The target is NrdH-redoxin from Actinomycetes: MTVRVRLLTRSGCHLCDDAAEVLARVCGELGERWDSVDVDGDPELRAEYGDQVPVVLLDGREHDSFRVDEARLRADLAR

The starting antibody Fv, numbered sequentially along each chain: VH: EVQLVESGGGLVQPGRSLRLSCTASGFTFRRYIMSWVRQAPGKGLEWVAEIVTKLFNYHTEYAESVKGRFTISRDDSKSIVYLQMNSLRTEDTALYYCTRELPPSSSNSSGGTRGLDVWGKGTTVTVSS VL: DIQMTQSPSSVSASVGDRVTITCRASQSIYSELNWYQQKPGKAPKLLIYAASNLQSGVPSRFSGSGSGTDFTLTISSLQPEDFASYFCQQGYSNPLTFGGGTKVEME

Modelled complex:
Amino acid sequence: MTVRVRLLTRSGCHLCDDAAEVLARVCGELGERWDSVDVDGDPELRAEYGDQVPVVLLDGREHDSFRVDEARLRADLAR
Amino acid sequence: EVQLVESGGGLVQPGRSLRLSCTASGFTFRRYIMSWVRQAPGKGLEWVAEIVTKLFNYHTEYAESVKGRFTISRDDSKSIVYLQMNSLRTEDTALYYCTRELPPSSSNSSGGTRGLDVWGKGTTVTVSS
Amino acid sequence: DIQMTQSPSSVSASVGDRVTITCRASQSIYSELNWYQQKPGKAPKLLIYAASNLQSGVPSRFSGSGSGTDFTLTISSLQPEDFASYFCQQGYSNPLTFGGGTKVEME
């Protein structure tokens, strides 16, 4: 079973912490699974996403970067 | 130059199998969702299958008309996407396009557009007795 | 499945004409509508994504508008290379679905 929402993060990333708080609340309320992946643990992820974190992925697709639009996230999860 | 090149099409009898290949170049293949879209002669476009990236365990989705018979897969090391087509039927006759899904960009329109921004020239599959 | 109804099925036009093509979704797809051009014997080419955003390299005479269920593609001044078929496609949910197409042909 694959999580629906995945957050790409880095250590010491303030915006990543903010995004995680939104995801924890919204996904918790909606019963949706989510997780996070530290891009620094994978050289390919670091090279591709390191300057773009936080990156929110939904259903295999990049959904938001830098900030989470909570209303849009709720609407897209309802799909 | 961003490019998709399909191969493996041909003339086959109903009930037989074919495997299509799509070789990608000019972009970071592993970061993109890839799809197959087909077009029957003189007809509109029909989405067939998609495969997401390694970050979502290469999850796949299929059109109902092909589910259980077709399998999409990818090899990120070779930058190739495949379509295994089993139990072929006459209604599968079409030009098969390999396509790349437009990534969400600077607009924060992510997850919502799913435009297909790169297409190959297609490979023809004809299923006839 | 979301049905995409495209109209007209064909239009006869002359160079310089304003051409408008419409696409209607069977349910709200918000702004998640893409437009493609296809010339005979060629693959489709993405023109507009997310209802109104012009893809790189597409001339500014092409524009898209709409949201919800009703969308339009407009060619403000038809050029000889614009005689082709045009398709809309919703990107809101699987299965991705396309309109039936509109053939723009020389009068």

All structures and outcomes here are model predictions, untested by experiment.

Problem: What does VH p.Arg31Leu in CDR-H1 do together with VL p.Gly91Gln in CDR-L3?

Solution: Predicted affinity falls, so the start remains the working design. VH Arg31 lay against target Glu48 and Tyr49, hydrogen-bonded to Tyr49 and Gln52, and formed a salt bridge with Glu62. Leucine cannot make those polar bonds. VL Gly91 only grazed target Arg79, but the variant has no reliable pose, and either replacement could contribute.

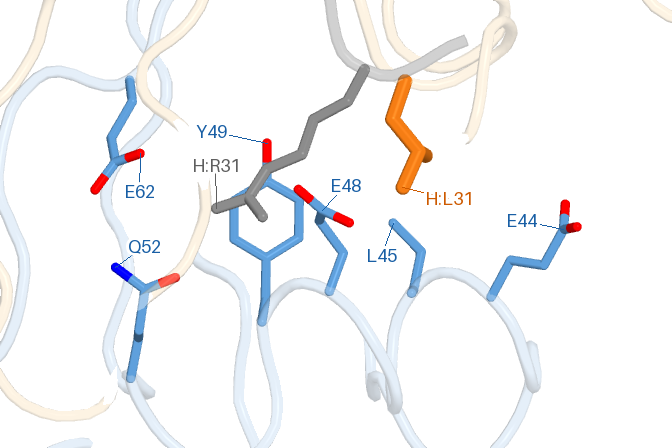
VH p.Arg31Leu near target Glu48, Tyr49, Gln52 and Glu62, with the old side chain gray, the new orange and target residues blue. Only one of the repeated predictions is pictured each time, with dashes for its possible hydrogen bonds; the text counts only contacts that most of the models share.

Problem: How does VL p.Glu32Arg/p.Tyr92Gln, in CDR-L1 and CDR-L3, fare?

Solution: It is predicted to be neutral and is not kept. VL position 32 trades a salt bridge with target Arg79 for one with Asp76, and a like-charge approach to Asp76 for ones to Arg72 and Arg79. These effects may cancel. VL Gln92 preserves the tyrosine's packing and backbone hydrogen bond with target Arg79, while VH Arg31 loses its bridge to target Glu62.

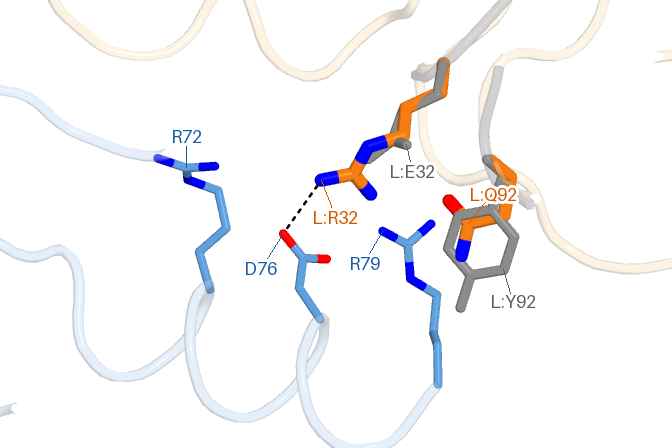
VL p.Glu32Arg/p.Tyr92Gln near target Arg72, Asp76 and Arg79.

Problem: What follows from VH p.Arg31Tyr/p.Glu50Tyr, in CDR-H1 and CDR-H2?

Solution: The modelled interaction gets much weaker, with no dependable pose. VH Arg31 and Glu50 paired with target Glu62 and Arg61, respectively. Uncharged tyrosines can replace neither salt bridge, which probably explains the loss.

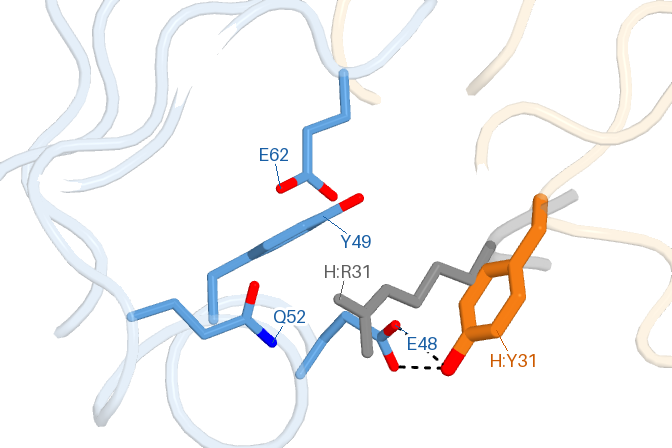
VH p.Arg31Tyr near target Glu48, Tyr49, Gln52 and Glu62.

Problem: What about VH p.Arg31Tyr/p.Ile33Leu, both in CDR-H1?

Solution: Predicted affinity falls steeply. The pair removes the charge of VH Arg31 and reshapes VH Ile33, which rested against target Arg61. The complex cannot be modelled with confidence, and the two effects cannot be separated.

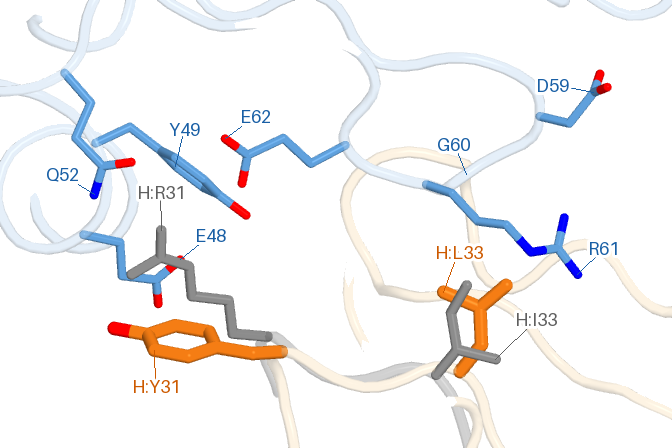
VH p.Arg31Tyr/p.Ile33Leu near target Glu48, Tyr49, Arg61 and Glu62.

Problem: What is the effect of VH p.Phe56Pro/p.Asn57Ser/p.Arg114Glu, spanning CDR-H2 and CDR-H3?

Solution: It is predicted to be strongly deleterious, leaving the pose uncertain. VH Phe56 covered target Arg4, Arg6, Leu57, Asp59 and Gly60, whereas VH Asn57 had no stable contact. Proline removes the aromatic ring and may distort the loop. VH Arg114 lay against the like-charged target Arg61, but any benefit from reversing its charge does not rescue this combination.

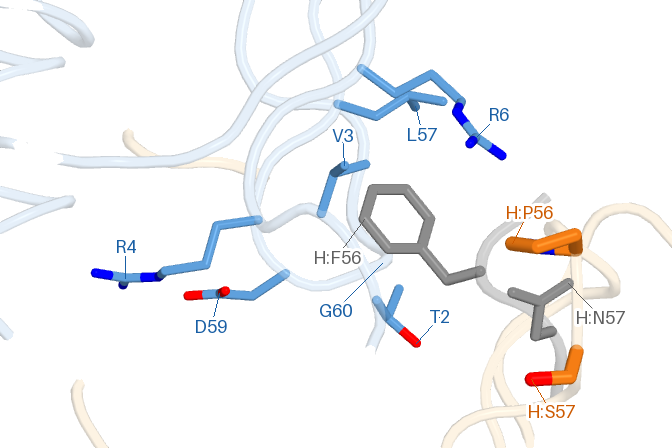
VH p.Phe56Pro/p.Asn57Ser, overlaid on the earlier pose, near target Arg4, Arg6 and Leu57.

Problem: What does VL p.Tyr30Arg in CDR-L1 do alone?

Solution: Predicted affinity rises, and this becomes the working design. The tyrosine had no lasting contact, while arginine forms a salt bridge with target Asp76, apparently outweighing its closeness to Arg79. Elsewhere, VH Lys54 gains a bridge to target Glu44, and VH Arg31 loses its packing with target Tyr49 and its bridge to Glu62.

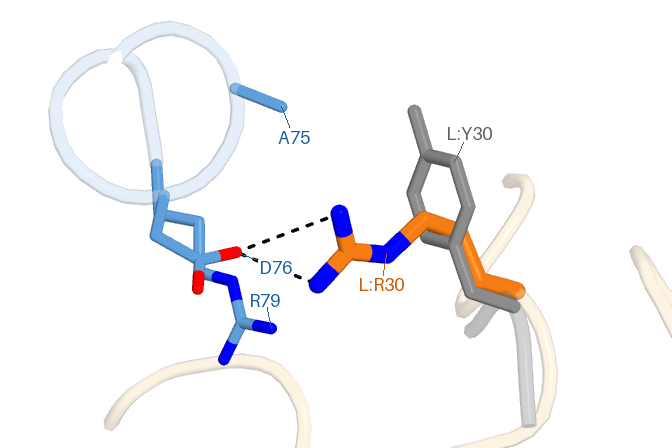
VL p.Tyr30Arg near target Ala75, Asp76 and Arg79.

Problem: How does VH p.Arg30Gly/p.Arg114Gly, in CDR-H1 and CDR-H3, fare with VL p.Arg30Trp?

Solution: The modelled interaction gets far weaker, and no clear pose emerges. VH Arg30 had paired with target Glu48, VL Arg30 with target Asp76, and VH Arg114 had leaned on target Arg61. Losing these side chains is the likely cost, and the glycines may also loosen their loops.

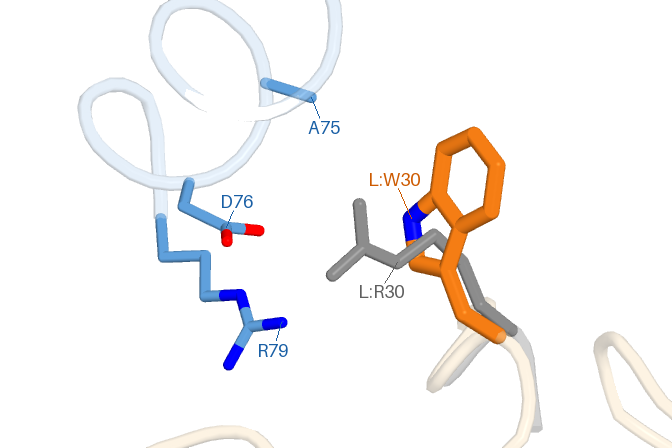
VL p.Arg30Trp, overlaid on the earlier pose, near target Ala75, Asp76 and Arg79.

Problem: What happens with VH p.Arg30Tyr/p.Ile33Glu in CDR-H1?

Solution: Predicted affinity falls sharply. Tyrosine gives up the salt bridge to target Glu48, and glutamate replaces a nonpolar contact with target Arg61. It could in principle pair with that arginine, but there is no trustworthy pose to support this, and VH Glu50 and Glu101 already serve that role.

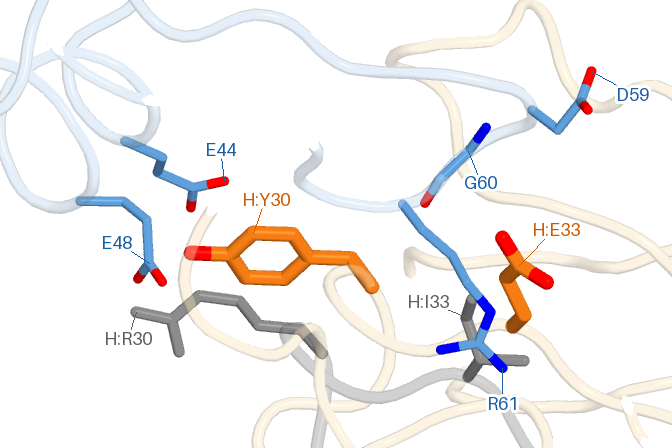
VH p.Arg30Tyr/p.Ile33Glu near target Glu44, Glu48 and Arg61.

Problem: What does VH p.Arg31Tyr/p.Glu101Tyr, in CDR-H1 and CDR-H3, bring?

Solution: The pair is predicted to be highly deleterious, with the pose unresolved. In the working design, VH Arg31 rests against target Glu48 and VH Glu101 bridges to target Arg61. Lost charge and poorly accommodated rings are both plausible causes.

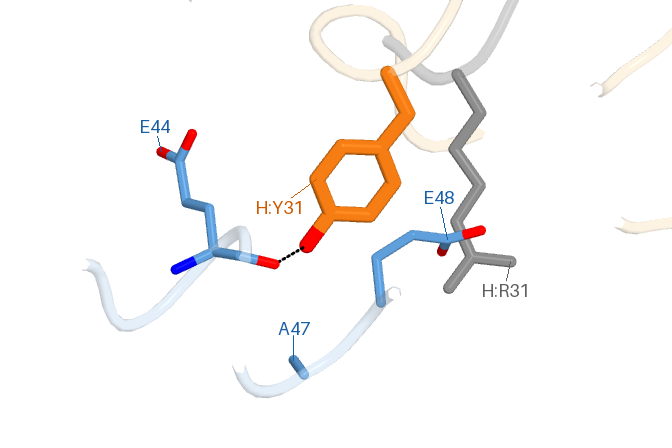
VH p.Arg31Tyr near target Glu44, Ala47 and Glu48.

Problem: What comes of VH p.Pro103Leu/p.Pro104Gly/p.Thr113Val, all in CDR-H3?

Solution: The modelled interaction gets stronger, and all three enter the working design. Local contacts do not explain why: VH Leu103 and Gly104 only brush target Glu62, against which VH Pro104 had packed, and VH position 113 has no steady contact before or after. The effect may be indirect, since VH Arg31 regains target Tyr49, Gln52 and Glu62, although VH Lys54 loses its bridge to target Glu44.

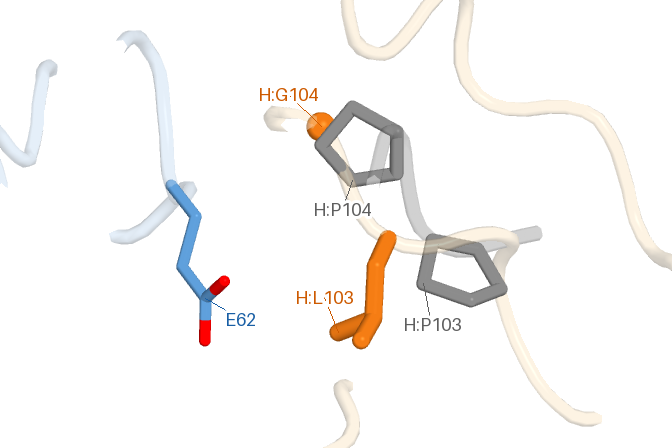
VH p.Pro103Leu/p.Pro104Gly near target Glu62.

Problem: What results from VH p.Gly104Pro in CDR-H3 with VL p.Glu32His in CDR-L1?

Solution: This trial is predicted to be beneficial, and both replacements carry forward. The restored VH Pro104 and neighbouring Leu103 now sit against target Glu62. VL His32 gives up the bridge to target Arg79 but hydrogen-bonds to Asp76, which glutamate probably repelled. VH Arg30 also gains a bridge to target Glu44, and VH Ser109 meets target Arg72. Neither replacement can be credited alone.

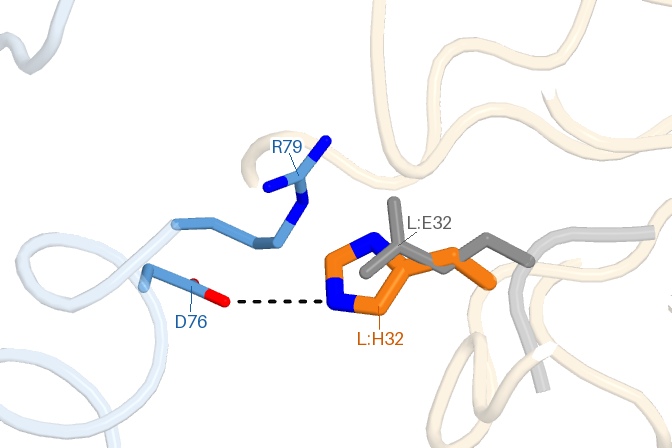
VL p.Glu32His near target Asp76 and Arg79.

Problem: What does VH p.Phe56Lys in CDR-H2 do alone?

Solution: Predicted affinity falls a long way, and no reliable pose remains. The ring lay across target Met1, Arg6, Leu57 and Gly60. Lysine lacks that broad nonpolar face and may be repelled by target Arg6.

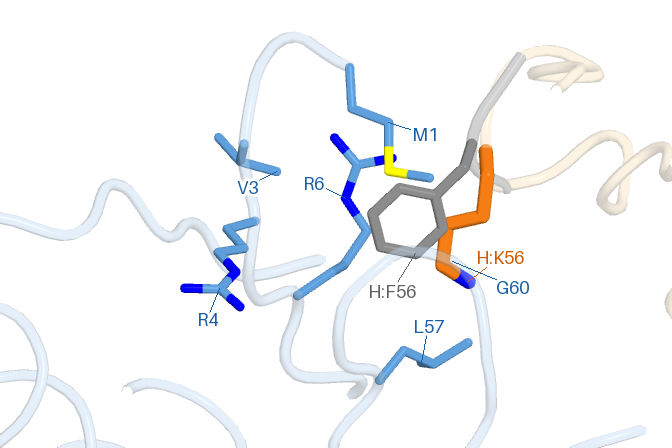
VH p.Phe56Lys, overlaid on the earlier pose, near target Met1, Arg6, Leu57 and Gly60.

Problem: How does VH p.Ile33Thr/p.His59Met, in CDR-H1 and CDR-H2, fare with VL p.Ser93Asp in CDR-L3?

Solution: The modelled interaction gets much weaker. VH Thr33 merely skims target Gly60 and Arg61, VH Met59 loses the histidine's contact with target Met1, and VL position 93 still has no steady partner. VH Glu101 gains packing with target Arg61, but VH Arg30 loses its bridge to target Glu44. Poorer packing at the two replaced VH positions may contribute.

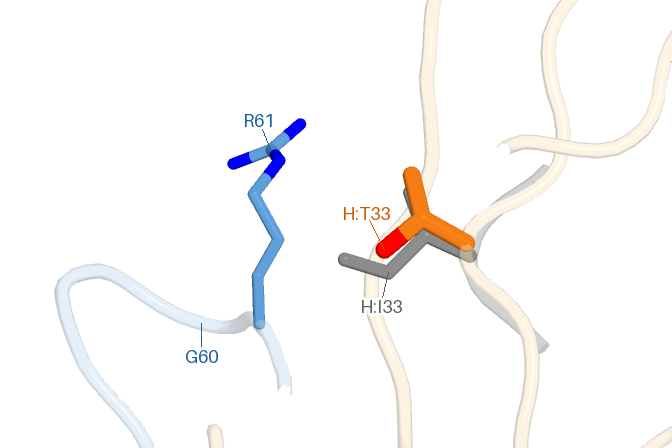
VH p.Ile33Thr near target Gly60 and Arg61.

Problem: What about VH p.Phe56Leu in CDR-H2?

Solution: It is predicted to be strongly deleterious, with no convincing pose. Leucine is nonpolar, but smaller than phenylalanine and not flat. Hydrophobicity alone therefore seems insufficient to cover target Met1, Arg6, Leu57 and Gly60.

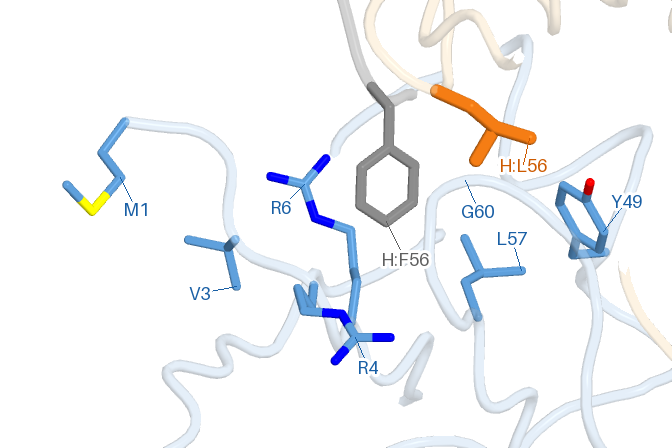
VH p.Phe56Leu near target Met1, Arg6, Leu57 and Gly60.

Problem: What follows from VH p.His59Ile in CDR-H2 with VL p.Ser93Tyr in CDR-L3?

Solution: Predicted affinity falls, so the working design stands. VH position 59 shifts from target Met1 to Thr2, and VL Tyr93 newly reaches target Arg79. VH Leu55, VH Phe56 and VL Tyr92 gain contacts too, but VH Arg31 loses target Tyr49, Gln52 and Glu62, which may outweigh them.

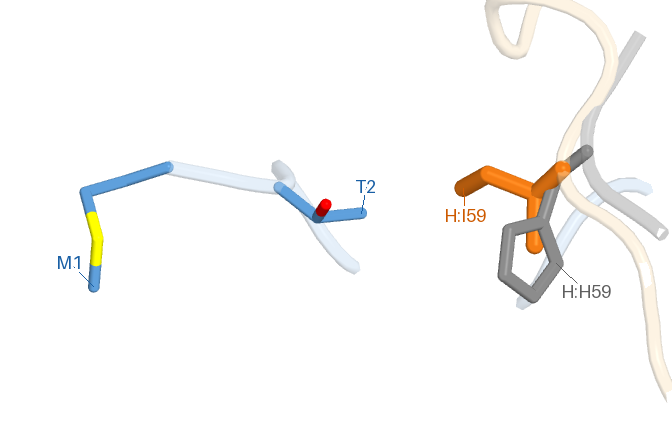
VH p.His59Ile near target Met1 and Thr2.

The best design overall carries VH p.Pro103Leu/p.Thr113Val and VL p.Tyr30Arg/p.Glu32His, and its predicted affinity is far above that of the start.

Its sequence: VH: EVQLVESGGGLVQPGRSLRLSCTASGFTFRRYIMSWVRQAPGKGLEWVAEIVTKLFNYHTEYAESVKGRFTISRDDSKSIVYLQMNSLRTEDTALYYCTRELLPSSSNSSGGVRGLDVWGKGTTVTVSS VL: DIQMTQSPSSVSASVGDRVTITCRASQSIRSHLNWYQQKPGKAPKLLIYAASNLQSGVPSRFSGSGSGTDFTLTISSLQPEDFASYFCQQGYSNPLTFGGGTKVEME

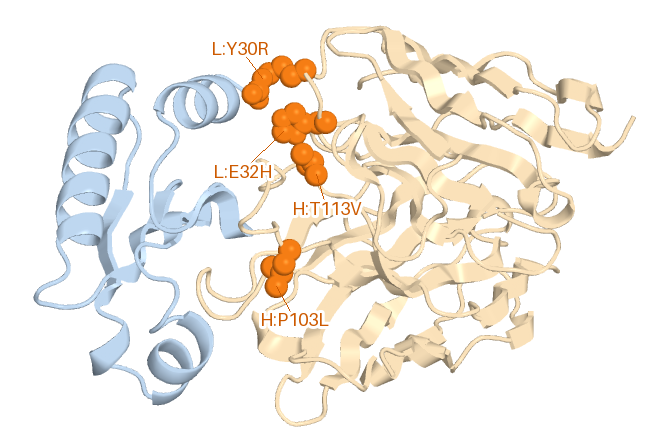
The final complex, with the target pale blue, the binder pale orange and side chains that differ from the start as orange spheres.

Against this target, the predictions favor an aromatic ring at VH 56, where neither lysine nor leucine substitutes for phenylalanine. Beside it, VH Leu55 meets the nonpolar patch of target Leu8, Leu45, Tyr49 and Leu57.

They also favor matched charges, though the evidence comes mostly from combined replacements. Arginines at VH 30 and 31 face target Glu44, Glu48 and Glu62, while VH Glu50, Glu101 and the nonpolar Ile33 surround target Arg61. Target Asp76 suits arginine at VL 30 and a hydrogen-bonding histidine at VL 32, and VH Leu103 and Pro104 supply packing against target Glu62. Avoid removing the ring, trading those charged VH side chains for neutral ones, or adding peripheral contacts at the expense of those made by VH Arg31.